Substitutions in a nanobody designed against a DUF1795 domain-containing protein

The target was a DUF1795 domain-containing protein from Eubacteriales, or possibly one domain of it. Its binding site comprised a helix, neighbouring β-strands and adjoining loops.

Target sequence: MFRFNRGNLAEQDFHQPNHLQKIVSEEYHLIPFQVYGVSILHPDTWQIYVNPSKSFAFHDGFAKIDRSADKHSPDQASLSLRWAKLKKETTIDEYMQEIQVQYKRKQKKNRKDRFEIVSIEPVDGLPHKAYLMHSSIRANHSVYRSFGKEETILSLQLTTYCDVTKRLVIASIASTPEDFKQKEEMYKKILFSLTCH

Starting nanobody (VHH) sequence: QVQLVESGGGLVQAGGSLRLSCAASGITFSLYDMAWYRQDPGKQRALVARIDFGGSTDYDDSVKGRFTISRDNAKNTVHLQMNSLKPEDTAVYYCNADFNDPIFDYWGQGTQVTVSS

The predicted pose of the binder on its target:
């Protein structure tokens, strides 16, 4: 005889089993990384790396979030999260202008390589000013190149300025075109989960 | 054209001080992480000190308490104050500017620091 009205068997409906199964049965279980008022979701199988040579404080920080693997394959996605307090004379528009200038300069100096900004679009409907940038990089000797083959790396970068904390917050996912073809929607969900205060 | 021009190196007695300067042009300086690296013959360049565009600093353990990195965004300069110099501080020192890790970095030509015993 089970408990009527599901004492333990109510525990069979316990813990919102559809909710728990939905979390577990979705291809990706996304969990938050949250620090100093900055938050972003990431797969629970990915690990957080902080570089001891970079800041990790409220006003300036950097984290890399990707799989902990010994592979050096460029087809493994990597999420980068950066935040930095802007001085009053520096703007998000200046940041977006400088990156365009530097891509053009790099491309001029390296005609056999590709350093392309595919698009930069303002993001509507967010509480803070933001840009989404798509870029494509192919280089014959860069860190993005596997031995024995030339690889193209795609990057999807969300850049936002937080009016509350006066910080520029940048989230970027880089991976191969093949990986993006399969997982672009998940990567967009990750990027657009970014909150800055 | 991006230029990073180092100055202030030279010969100094052990226990002495030097101040290295790096003047930057051709970049929006306030958006760049700035650093000083050193290079010994036959070795890769090694980080000595850096200052992020947000102003946070970090130092190699061998120079903590002796060296201070600073930046002046109004003058587009970064400095390395080197106090209590030791013979093992002898090296070529390079200014580095880094933007949007890891794609865009620039290097100066280097300045020699020689510390005599």
């Amino acid at each position: 005889m089970f408990r009527f009205n599901r004492g333990n068997l109510a525990e069979q409906d316990f813990h919102q089993p559809n909710h728990l199964q939905k979390i577990v049965s979705e291809e990706y279980h996304l969990i938050p990384f949250q620090v100093y008022g900055v938050s972003i979701l990431h797969p629970d199988t990915w690990q957080i790396y902080v570089n001891p040579s970079k800041s990790f404080a409220f006003h300036d920080g950097f984290a890399k979030i990707d799989r902990s693997a010994d592979k050096h394959s460029p087809d493994q996605a990597s999420l980068s999260l950066r935040w930095a307090k802007l001085k009053k004379e520096t703007t998000i528009d200046e940041y977006m202008q400088e990156i365009q200038v530097q891509y053009k300069r790099k491309q001029k100096k390296n005609r056999k390589d590709r350093f392309e900004i595919v698009s930069i679009e303002p993001v509507d409907g967010l509480p803070h000013k933001a840009y989404l940038m798509h870029s494509s990089i192919r280089a014959n000797h860069s860190v993005y190149r596997s031995f024995g083959k030339e690889e193209t790396i795609l990057s999807l970068q969300l850049t936002t300025y937080c009016d509350v904390t006066k910080r520029l917050v940048i989230a970027s996912i880089a991976s191969t075109p093949e990986d993006f073809k399969q997982k672009e929607e998940m990567y967009k969900k990750i990027l657009f989960s970014l909150t800055c205060h | 054209q991006v230029q990073l021009v180092e100055s202030g190196g030279g010969l100094v007695q052990a226990g002495g001080s030097l101040r290295l300067s790096c003047a930057a042009s051709g970049i929006t300086f306030s958006l760049y992480d700035m650093a000083w690296y050193r290079q010994d013959p036959g070795k890769q360049r090694a980080l000595v000190a850096r200052i992020d565009f947000g102003g946070s600093t970090d130092y190699d353990d061998s120079v903590k308490g002796r060296f201070t990195i600073s930046r002046d965004n109004a003058k587009n300069t970064v400095h390395l104050q080197m106090n209590s110099l030791k013979p093992e501080d002898t090296a070529v020192y390079y200014c580095n500017a880094d933007f949007n890790d890891p794609i865009f970095d620039y290097w100066g030509q280097g300045t020699q620091v020689t510390v005599s015993s």

None of these binders was made or assayed; all structures and binding outcomes were computed. Residues are numbered sequentially along each chain, not by an antibody scheme. Every substitution was in the binder, and contact partners belong to the target unless otherwise stated. Each variant was compared with its parent, the best design at that point.

1. Asp105Arg reversed the charge of a CDR3 residue with no stable target contact. Predicted affinity improved greatly, and the variant became the parent. Arg105 also lacked a stable partner, so its own contacts did not explain the gain. Elsewhere, binder Phe53 reached Leu168 and binder Asn100 gained a hydrogen bond to Gln157.

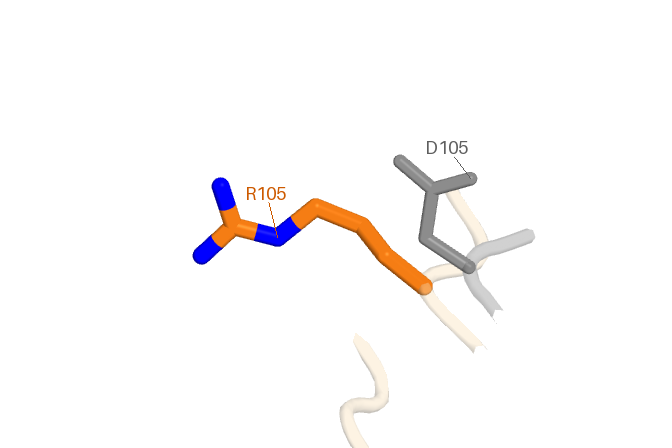
Asp105Arg, with the old side chain gray and the new orange; target residues, blue in other close-ups, are too distant to appear. Throughout, dashed lines are the polar contacts of just the one model drawn; the text follows the consensus of the predictions, so the two can differ.

2. Phe99Tyr added a hydroxyl to a CDR3 ring that rested against Tyr95, Glu98 and Ile99 of the target helix. The variant was predicted to bind far worse and was dropped. No reliable complex emerged, perhaps because this largely nonpolar contact could not accommodate the hydroxyl.

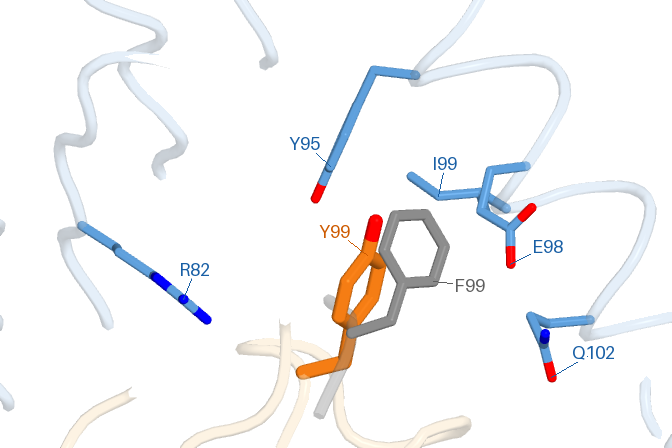
Phe99Tyr beside target Arg82, Tyr95, Glu98 and Ile99.

3. Asn100Phe replaced a CDR3 amide that hydrogen-bonded to Tyr95 and Gln157 and touched Ile99. The substitution was expected to weaken the complex greatly. The ring reached His59, Arg82, Tyr95, Leu168 and Ile170, but the binder shifted and its Asp33 lost a salt bridge to Arg82. The rigid ring probably fitted only by displacing the binder.

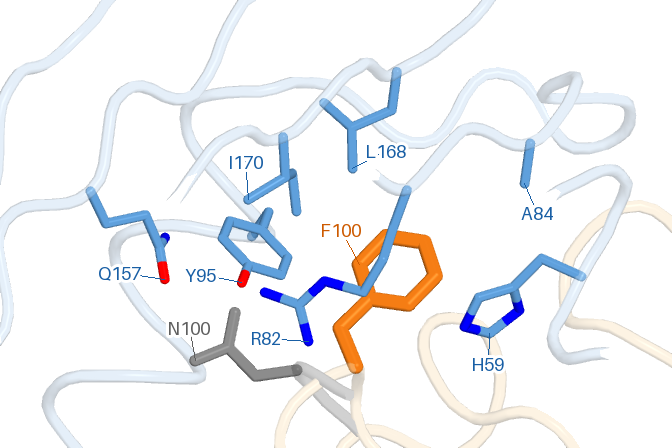
Asn100Phe among target His59, Arg82, Tyr95, Leu168 and Ile170.

4. Phe99Ser exchanged the ring lying on Tyr95, Glu98 and Ile99 for a small polar group. Following this substitution, predicted binding was sharply reduced. The binder could not be placed with confidence, plausibly because serine covered too little of the helix.

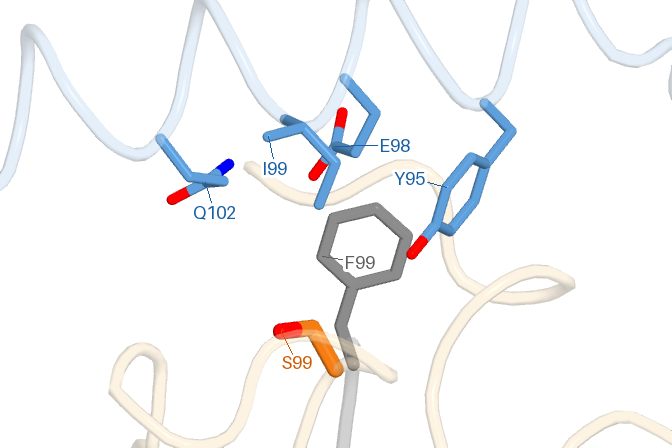
Phe99Ser beside target Tyr95, Glu98, Ile99 and Gln102.

5. Phe53Asp and Gly54Tyr altered CDR2, where the phenylalanine contacted Ala84 and Leu168 and the glycine grazed Lys85 and Lys87. Computed affinity was severely compromised, and the binding geometry was uncertain. Either a charge on a nonpolar patch or the added bulk could have been responsible.

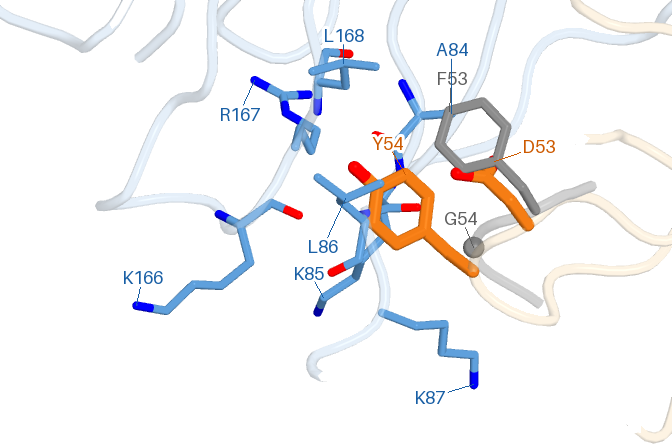
Phe53Asp and Gly54Tyr, overlaid on the parent's pose, near target Ala84, Lys85, Lys87 and Leu168.

6. Phe99Asn put an amide in place of the ring against Tyr95, Glu98 and Ile99. This variant was discarded, its modelled binding being much poorer. It gave no dependable pose, suggesting that a mid-sized polar group could not replace the hydrophobic ring.

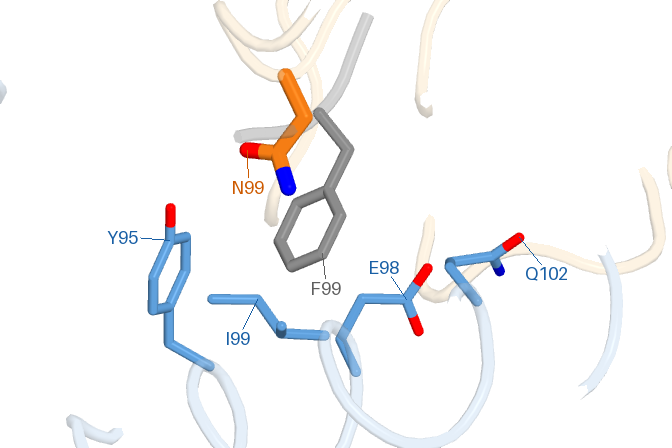
Phe99Asn beside target Tyr95, Glu98, Ile99 and Gln102.

7. Leu31Val shortened a CDR1 residue touching Thr90, Tyr95 and Glu98, while Asp101Leu removed a CDR3 charge next to Phe62. The pair was expected to strengthen the complex, and both were carried forward. Val31 retained Tyr95 and Glu98, Leu101 had no persistent partner, and binder Asp58 gained a hydrogen bond to the Ser55 backbone. Removing a carboxylate from an aromatic surface may have helped, although neither substitution was examined alone.

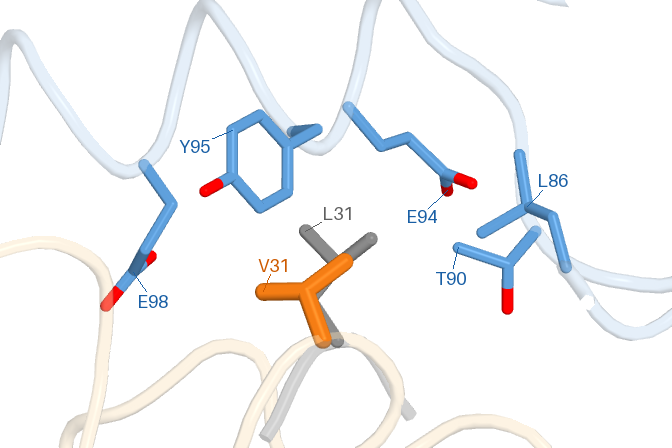
Leu31Val near target Thr90, Tyr95 and Glu98.

8. Gly26Arg and Thr28Gln changed CDR1, where the glycine had no lasting contact and the threonine hydrogen-bonded to Glu98 through side chain and backbone. Following these substitutions, predicted binding was essentially unaltered, and the parent was retained. The Arg26 backbone bonded to target Arg105 and Gln28 to Glu94, but the lost side-chain bond to Glu98 and lost contacts with Ser55 may have offset these gains.

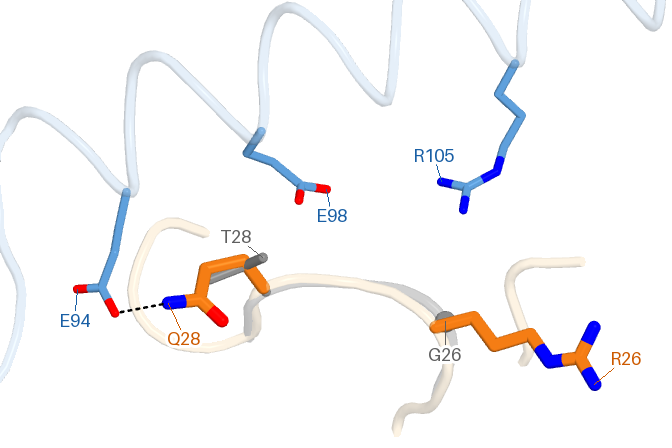
Gly26Arg and Thr28Gln with target Glu94, Glu98 and Arg105.

9. Gly54Lys and Asp58Lys replaced the glycine bordering Lys85 and Lys87 and an aspartate that touched Lys54 and bonded to Ser55. Predicted affinity fell steeply, and no trustworthy complex was obtained. Repulsion from the target lysines was a possible cause, as was the loss of glycine itself.

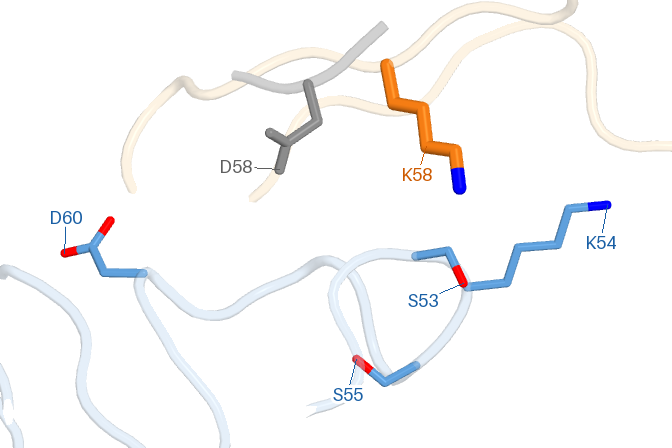
Asp58Lys near target Ser53, Lys54, Ser55 and Asp60.

10. Ile27Phe enlarged a CDR1 residue that only brushed Glu98 and Gln102, and Val31Asn made the contact with Tyr95 and Glu98 polar. The variant was rejected, with far weaker computed binding. Its placement was unresolved, so crowding at position 27 could not be distinguished from lost hydrophobic contact at 31.

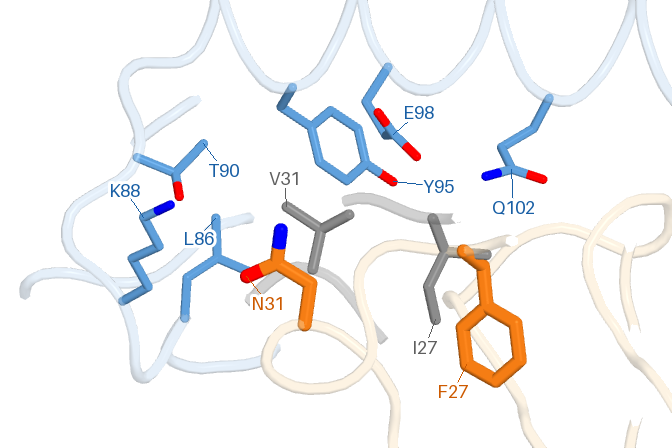
Ile27Phe and Val31Asn near target Tyr95, Glu98 and Gln102.

11. Tyr32Ser truncated a CDR1 residue that lay against Glu98 and hydrogen-bonded to it and to Gln102. This was expected to destabilize the complex severely. No convincing pose was found; serine was presumably too short to reproduce the tyrosine's bonds or packing.

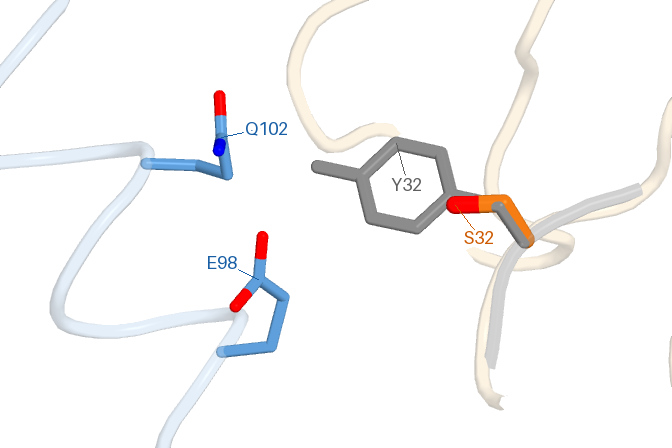
Tyr32Ser, overlaid on the parent's pose, with target Glu98 and Gln102.

12. Asn100Asp placed a charge on the residue bonded to Tyr95 and Gln157. Following the substitution, modelled binding was reduced. Asp100 kept the Tyr95 bond and formed a salt bridge with Arg82, while binder Asp33 and Asp52 lost theirs. The new carboxylate apparently competed for an arginine that was already engaged.

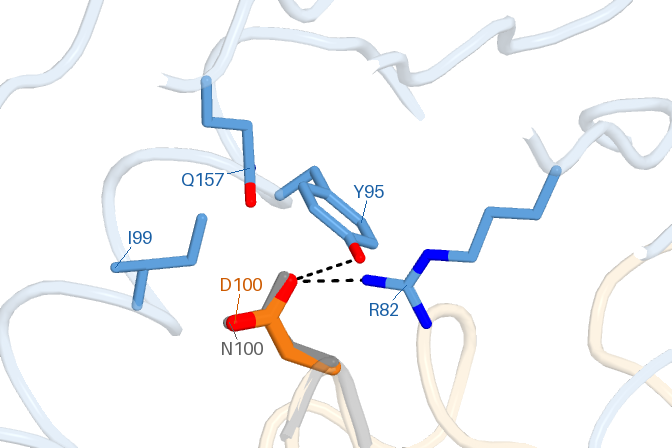
Asn100Asp among target Arg82, Tyr95, Ile99 and Gln157.

13. Ile27Leu reshaped the marginal contact with Glu98 and Gln102, and Asp58Ile removed the aspartate against Lys54 and Ser55. Predicted affinity was about the same, and the parent stood. Leu27 merely skimmed Glu98, as Ile58 did Lys54. Losing the Ser55 bond may have been balanced by relief of repulsion from target Asp60.

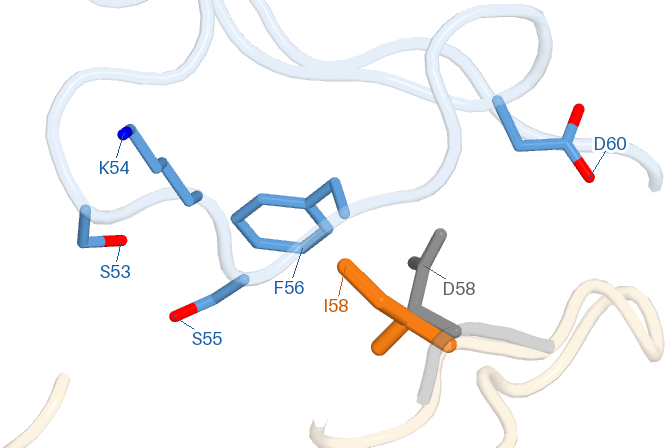
Asp58Ile near target Lys54, Ser55 and Asp60.

14. Gly54Ala added a methyl group at the edge of Lys85 and Lys87. The variant was predicted to bind much worse and was set aside. Ala54 pressed against Ala84 and Lys85, while binder Asp52 lost its contacts with Asp60 and Arg82. CDR2 may have needed the small size or backbone freedom of glycine, consistent with both earlier variants that replaced it.

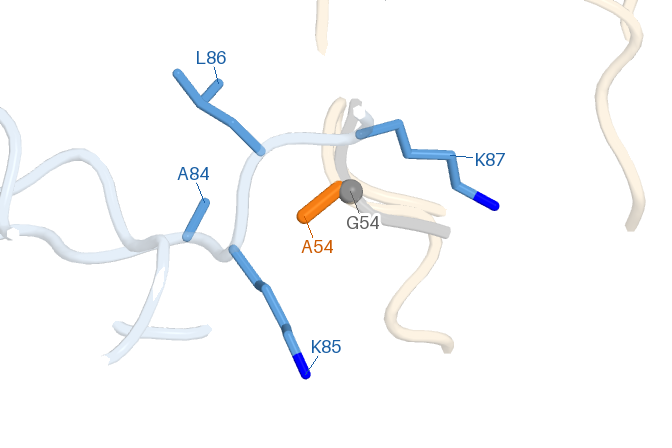
Gly54Ala beside target Ala84, Lys85, Leu86 and Lys87.

15. Asn100Met exchanged the amide bonded to Tyr95 and Gln157 for a flexible nonpolar chain. It was expected to leave the strength of the complex roughly unchanged and was not adopted. Met100 kept only the contact with Ile99. The hydrogen bonds thus seemed dispensable when, unlike with phenylalanine or aspartate, the bridge from binder Asp33 to Arg82 survived.

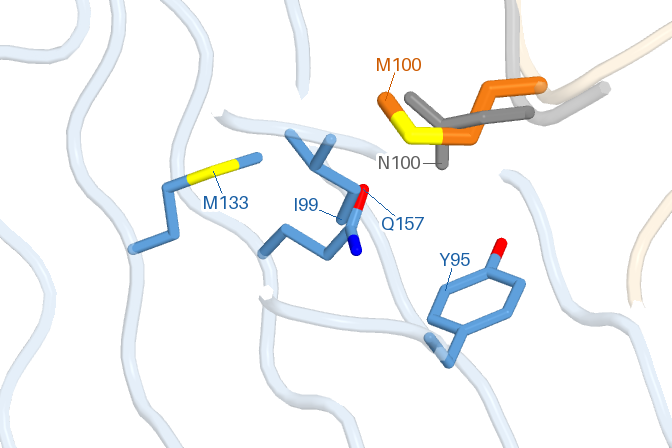
Asn100Met among target Tyr95, Ile99, Met133 and Gln157.

16. Phe99Trp enlarged the ring that, in this parent, contacted Tyr95, Glu98, Ile99 and Gln102. Following the substitution, computed binding was greatly diminished, with no well-defined pose. Taken with the other replacements here, this suggested a requirement for both the size and the nonpolar character of phenylalanine.

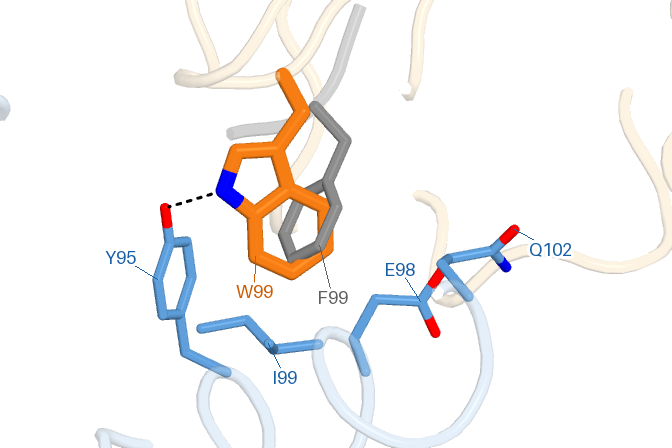
Phe99Trp beside target Tyr95, Glu98, Ile99 and Gln102.

17. Asp52Thr neutralized a CDR2 residue that bridged to Arg82 but also abutted Asp60, while Ile103Leu altered a CDR3 residue lightly touching Lys106 and Ile137. Predicted affinity improved, and both were kept. Thr52 still contacted Asp60, Leu103 had no regular partner, and binder Leu101 reached Ser80. Relief of carboxylate repulsion was a plausible reason, though the two contributions were not separated.

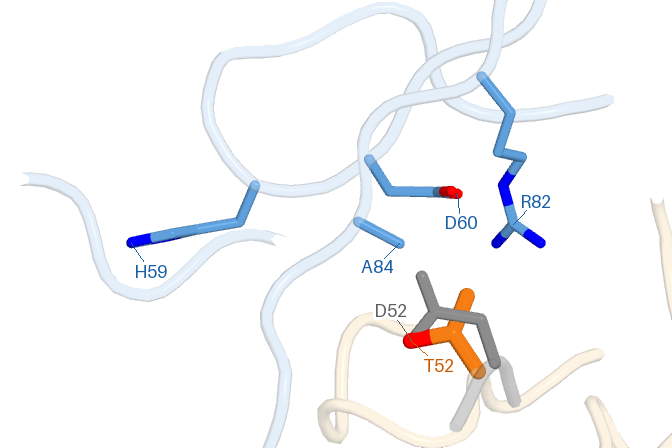
Asp52Thr with target His59, Asp60, Arg82 and Ala84.

The best design overall was variant 17, which carried Leu31Val, Asp52Thr, Asp101Leu, Ile103Leu and Asp105Arg. It was predicted to bind far better than the starting nanobody, with a confidently modelled interface.

Final sequence: QVQLVESGGGLVQAGGSLRLSCAASGITFSVYDMAWYRQDPGKQRALVARITFGGSTDYDDSVKGRFTISRDNAKNTVHLQMNSLKPEDTAVYYCNADFNLPLFRYWGQGTQVTVSS

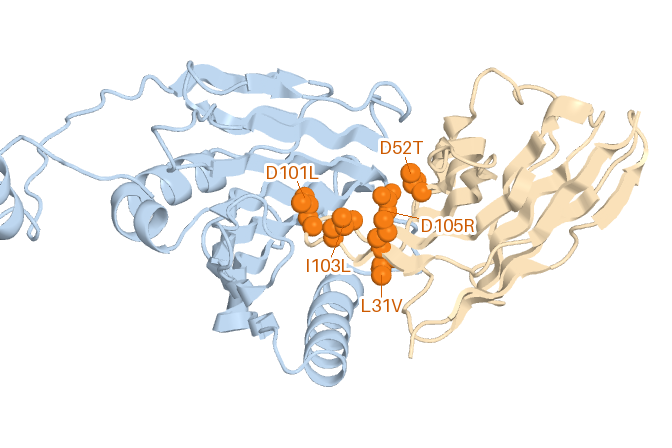
The final complex, with the target pale blue, the binder pale orange and the substituted side chains as orange spheres.

On the target helix, the predictions favored a binder with phenylalanine at 99 and a compact hydrophobic residue at 31 against Tyr95 and Glu98, supported by hydrogen bonds to Glu98 from binder Tyr32 and Thr28. Binder Phe104 and Tyr106 extended this contact but were never varied. On the strands, the favored arrangement kept binder Asp33 paired with Arg82, Phe53 on Ala84, and glycine at 54, with asparagine or methionine at 100. Neutral residues at 52 and 101, facing Asp60 and Phe62, were favored only as members of pairs, as was valine at 31, and the benefit of arginine at 105 remained unexplained. The predictions argued against replacing binder Phe99 or Gly54, shortening Tyr32, or placing a bulky ring or competing negative charge at 100.